# Fitting a minibinder to a dehydrogenase

Let's begin with a phenylalanine. It sits on a loop of our target, a dehydrogenase sequence that may represent a single domain, and offers an aromatic ring on a surface rich in acidic side chains.

Here is the target: MSTDPRVALSVLISCLEEHLSAVAANRGARDASVSAAFLAVADSYEEYEDALYESYAEFLPLTVADEDDDDDPYDPDGLNDGGGN

And here is our starting minibinder, 93 residues long: GPAELERESRVRRLEAAAAGSLREGVESALAYRRLFRAGLLSAFEITQYKQVSMFFLNRASRLYRYARDDSGDAEPYERMLRVRAATEAILAQ

A model of the two together, with the target as the first chain:
Amino acid sequence: MSTDPRVALSVLISCLEEHLSAVAANRGARDASVSAAFLAVADSYEEYEDALYESYAEFLPLTVADEDDDDDPYDPDGLNDGGGN
Amino acid sequence: GPAELERESRVRRLEAAAAGSLREGVESALAYRRLFRAGLLSAFEITQYKQVSMFFLNRASRLYRYARDDSGDAEPYERMLRVRAATEAILAQ
């Protein structure tokens, strides 16, 4: 089932507005409202990017590729090695 | 032909963006581990590092999946999943 990119965009915009409101009301102090709004932005961004790709084979330039980004991913064994601490 | 070249170009662009997103997710987890072990993180900062890391890991997963579906080559996606699993283990500390 495909999601309409316009609908997903509208949701993302609303989530961004809610996040700004939560941060402004909180005066920068951490609380559940700010945390929930943060996650809603993350979730709605993912839904919008999915919808955009499904409809138009397009995605957002959130991470700009360079020559280092074309390299192999990090070695999983190195990441699991507690000795690196 | 032109359609094949366009698909190959799209796969390359997806994989490059996915690699960058994976890098961001891993780097956030490594920063979390370093600062957490040093005792330098508040409860808010712990949550924020984890949320940021997972956001970028999830995005990398989606972009590598798109590339796999277009190319028929699952190796980059499967390699990313192993890195993601190791990264999630860091975040669980």

Every structure and binding outcome we discuss comes from computation rather than experiment.

That phenylalanine is target F59, and the binder's first helix lies against it. The second helix runs along the target's helical face, placing binder R59 and R62 near target E49. The third reaches a loop and short helix carrying target Y74, P76 and L79. At each step a script makes replacements in the binder, and we compare the result with the baseline, the best design so far.

## Step 1: R37Y

R37Y, compared with the baseline, is predicted to preserve affinity. Arginine on helix 1 hydrogen-bonds to target N85, while tyrosine finds no lasting partner. That bond appears dispensable, and we keep the starting design.

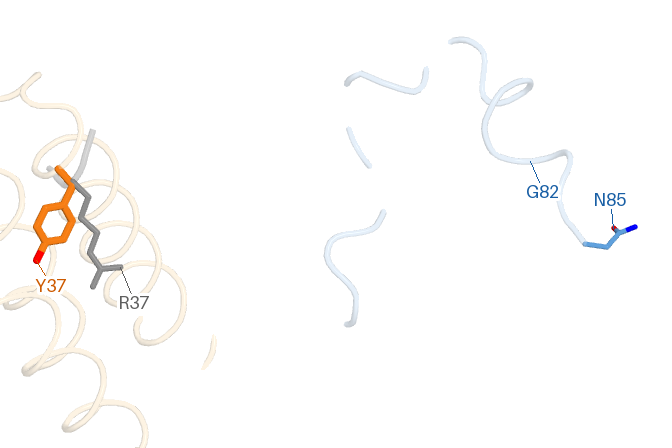
R37Y near target G82 and N85, with the old side chain in gray, the new one in orange and target residues in blue. These views use one predicted model apiece and draw its polar contacts as dashes; the description keeps to bonds found in a majority of the models.

## Step 2: I90A

For I90A, the computed affinity shows no real departure from the baseline. This helix 3 isoleucine only grazes target L79, so alanine probably gives up little. Binder E27 also loses its hydrogen bond to target Y74, at no evident cost. The baseline stands.

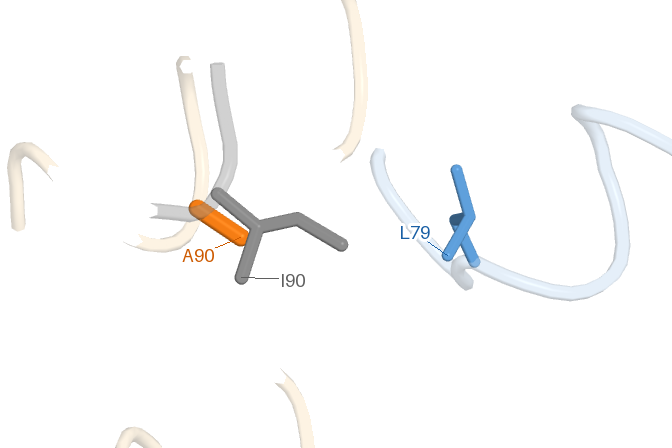
I90A beside target L79.

## Step 3: A86E

A86E is modelled as neutral for binding. Alanine on helix 3 rests against target L79, and the longer glutamate meets target P76 instead. One contact seems to substitute for another, and we retain alanine.

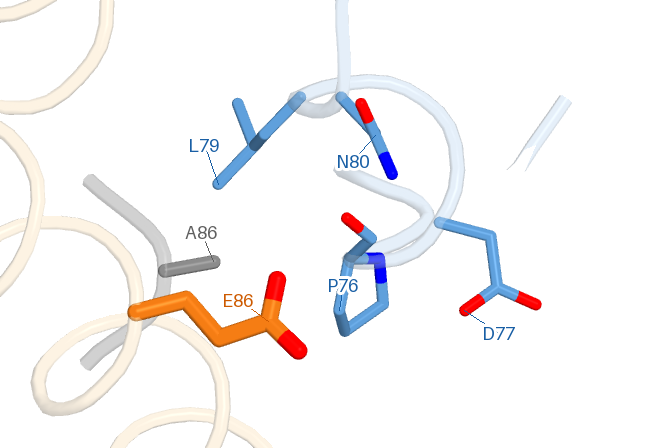
A86E with target P76, D77, L79 and N80.

## Step 4: A16K and R23H

The combined A16K and R23H change on helix 1 makes little predicted difference to binding. Lysine, like alanine, only brushes target A65. Histidine gives up arginine's salt bridge to target D69, but stays against target Y74 and hydrogen-bonds to it. These effects may offset each other, and neither replacement is kept.

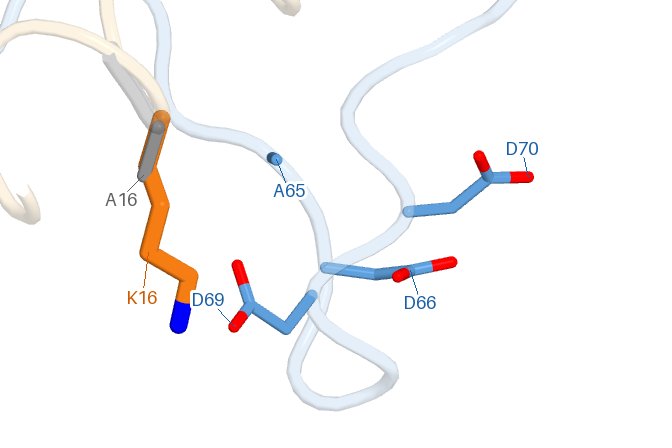
A16K with target A65, D66, D69 and D70.

## Step 5: L30I

With L30I, the modelled binder holds the target about as firmly. Leucine and isoleucine, both hydrophobic, make only glancing contact from helix 1 to target L79. Moving the branch point seems to matter little, so leucine stays.

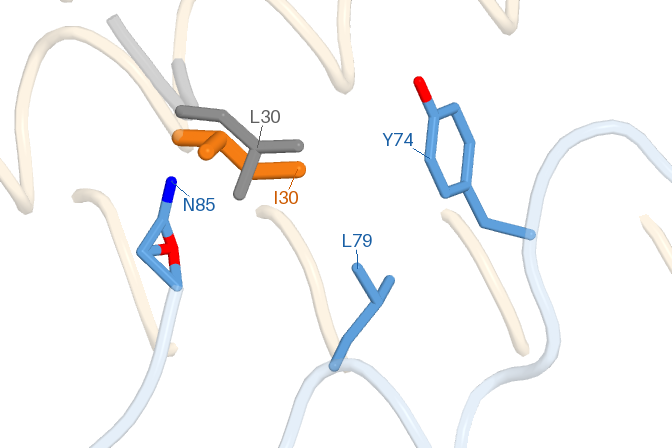
L30I among target Y74, L79 and N85.

## Step 6: L30Q

If we make L30Q, binding is expected to be comparable. Polar glutamine skims target L79 just as leucine does. Taken with isoleucine, this suggests a position too lightly engaged to demand a hydrophobic side chain. Our baseline is unchanged.

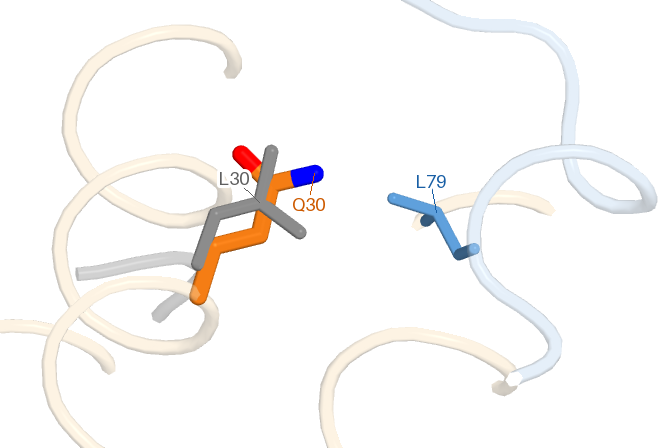
L30Q next to target L79.

## Step 7: Q48R

Q48R is predicted to enhance affinity greatly over the baseline. Glutamine on helix 2 has no persistent partner, whereas arginine lies against target F38. Nearby, binder F44 gains contact with target V34, and binder Q51 bonds to the backbone of target S35 while leaving target L39.

Why might arginine suit this spot? Its long chain and flat, charged tip can both lie along an aromatic ring, and positive charge complements an acidic target. We carry Q48R forward.

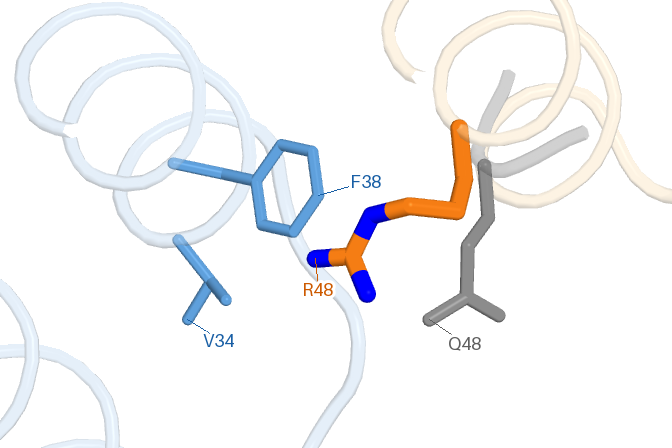
Q48R with target V34 and F38.

## Step 8: N58H

For N58H, predicted affinity stays level with the new baseline. Asparagine and histidine on helix 2 both sit at the fringe of target E46. The ring adds no firm interaction, and we keep asparagine.

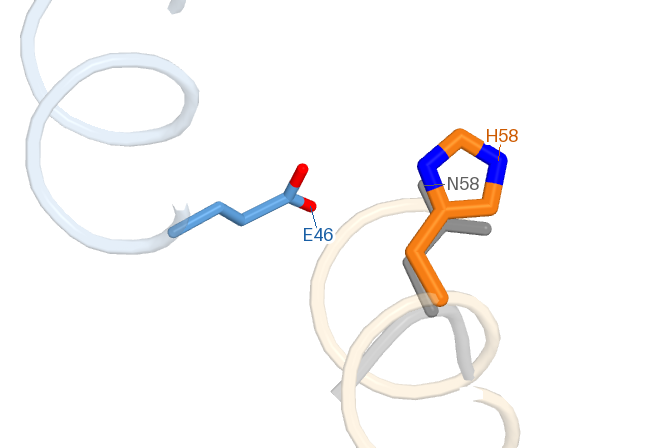
N58H near target E46.

## Step 9: R59Y

R59Y is computed to be strongly unfavorable for binding. Look at what this helix 2 arginine does: it forms a salt bridge with target E49, hydrogen-bonds to target T63 and the backbone of target L60, and leans on target L62.

Tyrosine still touches L62 and hydrogen-bonds to E49, but the charge pairing and the bonds to the loop disappear. A bulky, rigid ring may fit poorly where a flexible chain reaches several partners. Arginine stays.

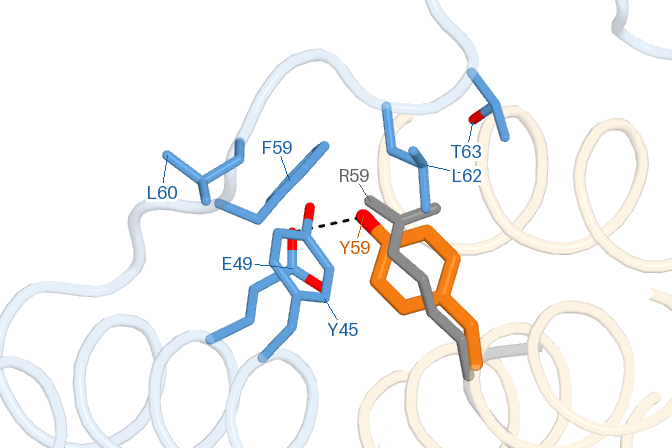
R59Y amid target Y45, E49, F59, L60, L62 and T63.

## Step 10: A3E and R59H

The A3E and R59H change is predicted to be neutral for binding. Position 3, on helix 1, is away from the target with either side chain. Histidine hydrogen-bonds to target E49 and rests against target E46 and L62, while binder S21 picks up a bond to target T63.

Notice that histidine also loses arginine's salt bridge and loop bonds, so those losses alone may not explain tyrosine's result. The smaller ring may fit better, or the S21 bond or A3E may compensate. We adopt neither replacement.

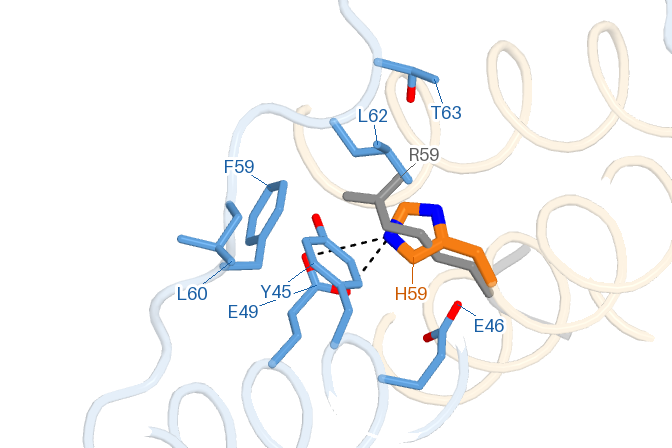
R59H with target Y45, E46, E49, F59, L60, L62 and T63.

## Step 11: A16G and R59F

With A16G and R59F, the binder is predicted to hold the target far less firmly. The modelled placement is too uncertain for us to read new contacts. Phenylalanine has tyrosine's bulk and cannot hydrogen-bond to target E49, while glycine, replacing an alanine that skims target A65, may loosen helix 1. Either could contribute, and both are discarded.

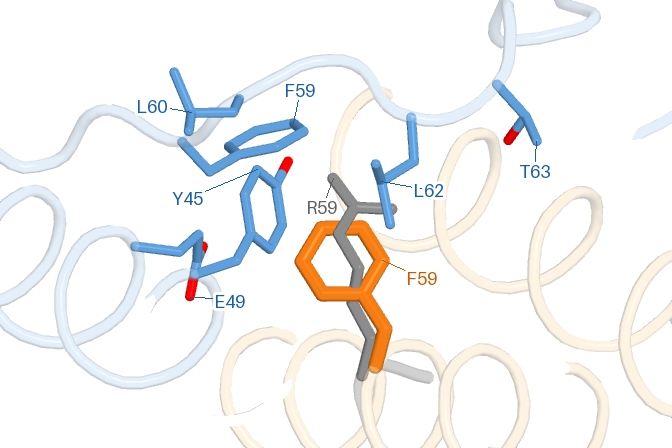
R59F with target Y45, E49, F59, L60, L62 and T63.

## Step 12: V26F

If V26F is made, predicted binding remains comparable. Valine on helix 1 sits against target Y74, and phenylalanine contacts target P76 instead. Meanwhile binder A17 loses its backbone hydrogen bond to target T63. The extra bulk seems to rearrange contacts without net gain, so valine remains.

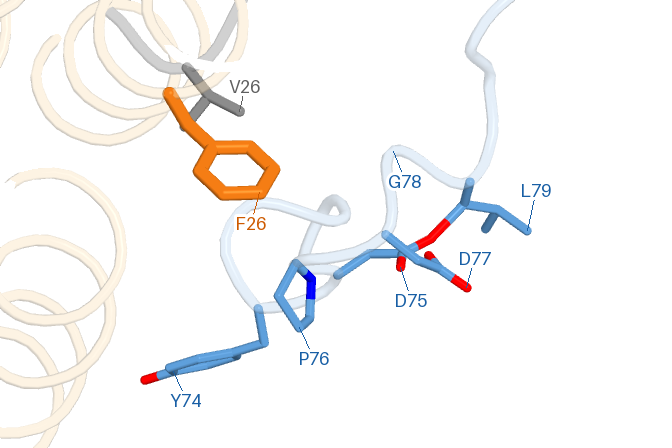
V26F beside target Y74, D75, P76, D77, G78 and L79.

## Step 13: A17S

A17S, compared with the baseline, is predicted to enhance affinity. Alanine on helix 1 touches target F59 and makes a backbone hydrogen bond to target T63. Serine keeps both and adds bonds to the side chain and backbone of T63. Its hydroxyl plausibly secures the loop while taking little extra room. A17S joins the baseline.

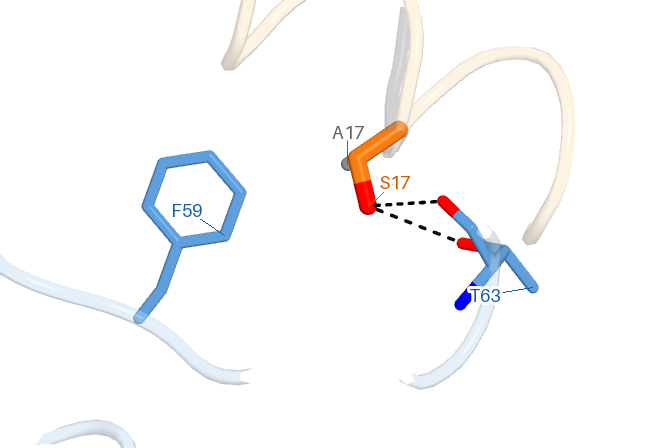
A17S with target F59 and T63.

## Step 14: R37Y

For R37Y in this newer background, computed affinity again matches the baseline. Arginine now forms a salt bridge with target D81, and tyrosine once more has no stable partner. The target's flexible-looking tail seems to contribute little here, and arginine is retained.

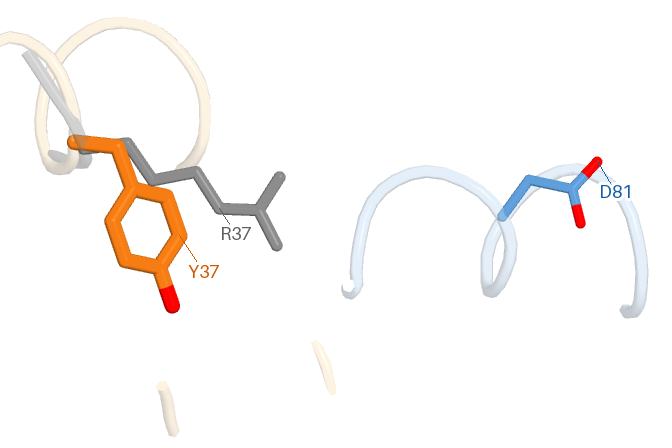
R37Y near target D81.

## Step 15: R10K and S17V

R10K with S17V is modelled as strongly unfavorable for binding. Both lie on helix 1. Arginine rests against target Y53, which lysine merely grazes. Valine keeps contact with target F59 but loses all of serine's hydrogen bonds to target T63, including the backbone bond that alanine also makes.

A branched side chain without a hydroxyl may crowd that loop, though we cannot separate its effect from lysine's. The baseline stands.

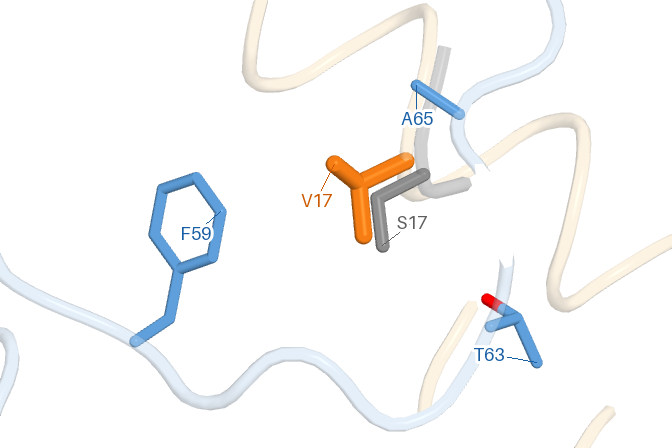
S17V with target F59, T63 and A65.

## Step 16: L5A

The L5A change is predicted to be neutral for binding. Neither side chain, near the start of helix 1, engages the target. Binder E45 loses its salt bridge to target R30 without apparent penalty, and we keep leucine.

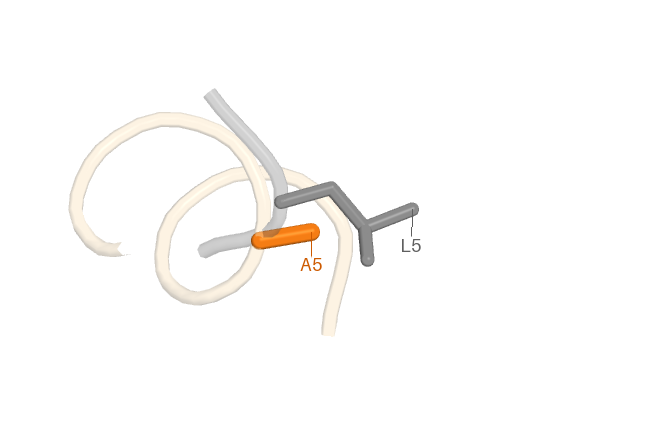
L5A, with no target residue close enough to be drawn.

## Step 17: A3E and F36L

With A3E and F36L, the modelled binder holds the target more firmly. Neither helix 1 position has a lasting target contact before or after, so contacts do not explain the gain. An effect on the binder's own fold is possible, but neither replacement is tested alone. We carry both forward.

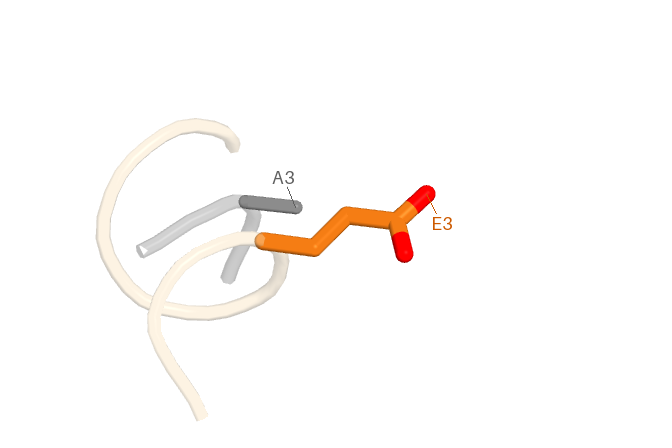
A3E, with no target residue near enough to appear.

## What this target wants

Our best design carries A3E, A17S, F36L and Q48R. It is predicted to bind far better than the start, with a confidently modelled interface.

Here is its sequence: GPEELERESRVRRLEASAAGSLREGVESALAYRRLLRAGLLSAFEITRYKQVSMFFLNRASRLYRYARDDSGDAEPYERMLRVRAATEAILAQ

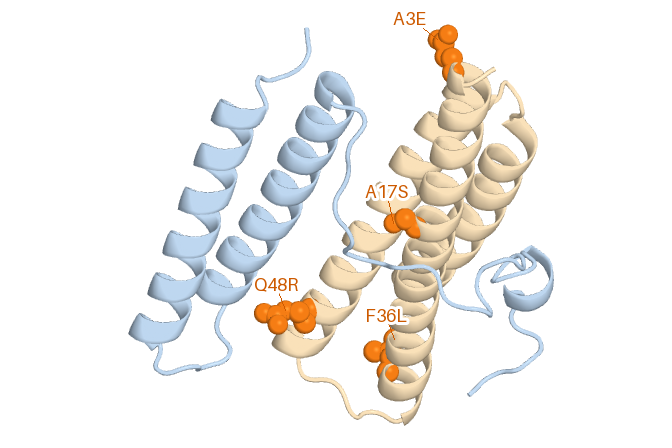
The whole final complex, with the target in pale blue, the binder in pale orange and side chains that differ from the start as orange spheres.

The predictions favor arginine at binder position 48, against target F38, and a small hydrogen-bonding serine at 17, beside target F59 and T63. They support keeping binder R59, which links target E49 to the neighboring loop, although histidine is tolerated alongside A3E. They also favor E3 and L36 as a pair, for reasons that remain unclear.

Other modelled contacts go untested. Hydrophobic binder residues L14, F44, V52, F55 and F56 cover target side chains including V34, F38, Y45, F59 and L62. Binder R62 pairs with target E46 and E49, and binder Y66 hydrogen-bonds to target D50.

The predictions argue against large aromatic rings at binder position 59, most clearly tyrosine, and against combining valine at 17 with lysine at 10. Replacements tried at binder positions 5, 26, 30, 37, 58, 86 and 90 change little. What the models favor is well-placed arginines, a compact hydroxyl at the loop, and hydrophobic contact around them.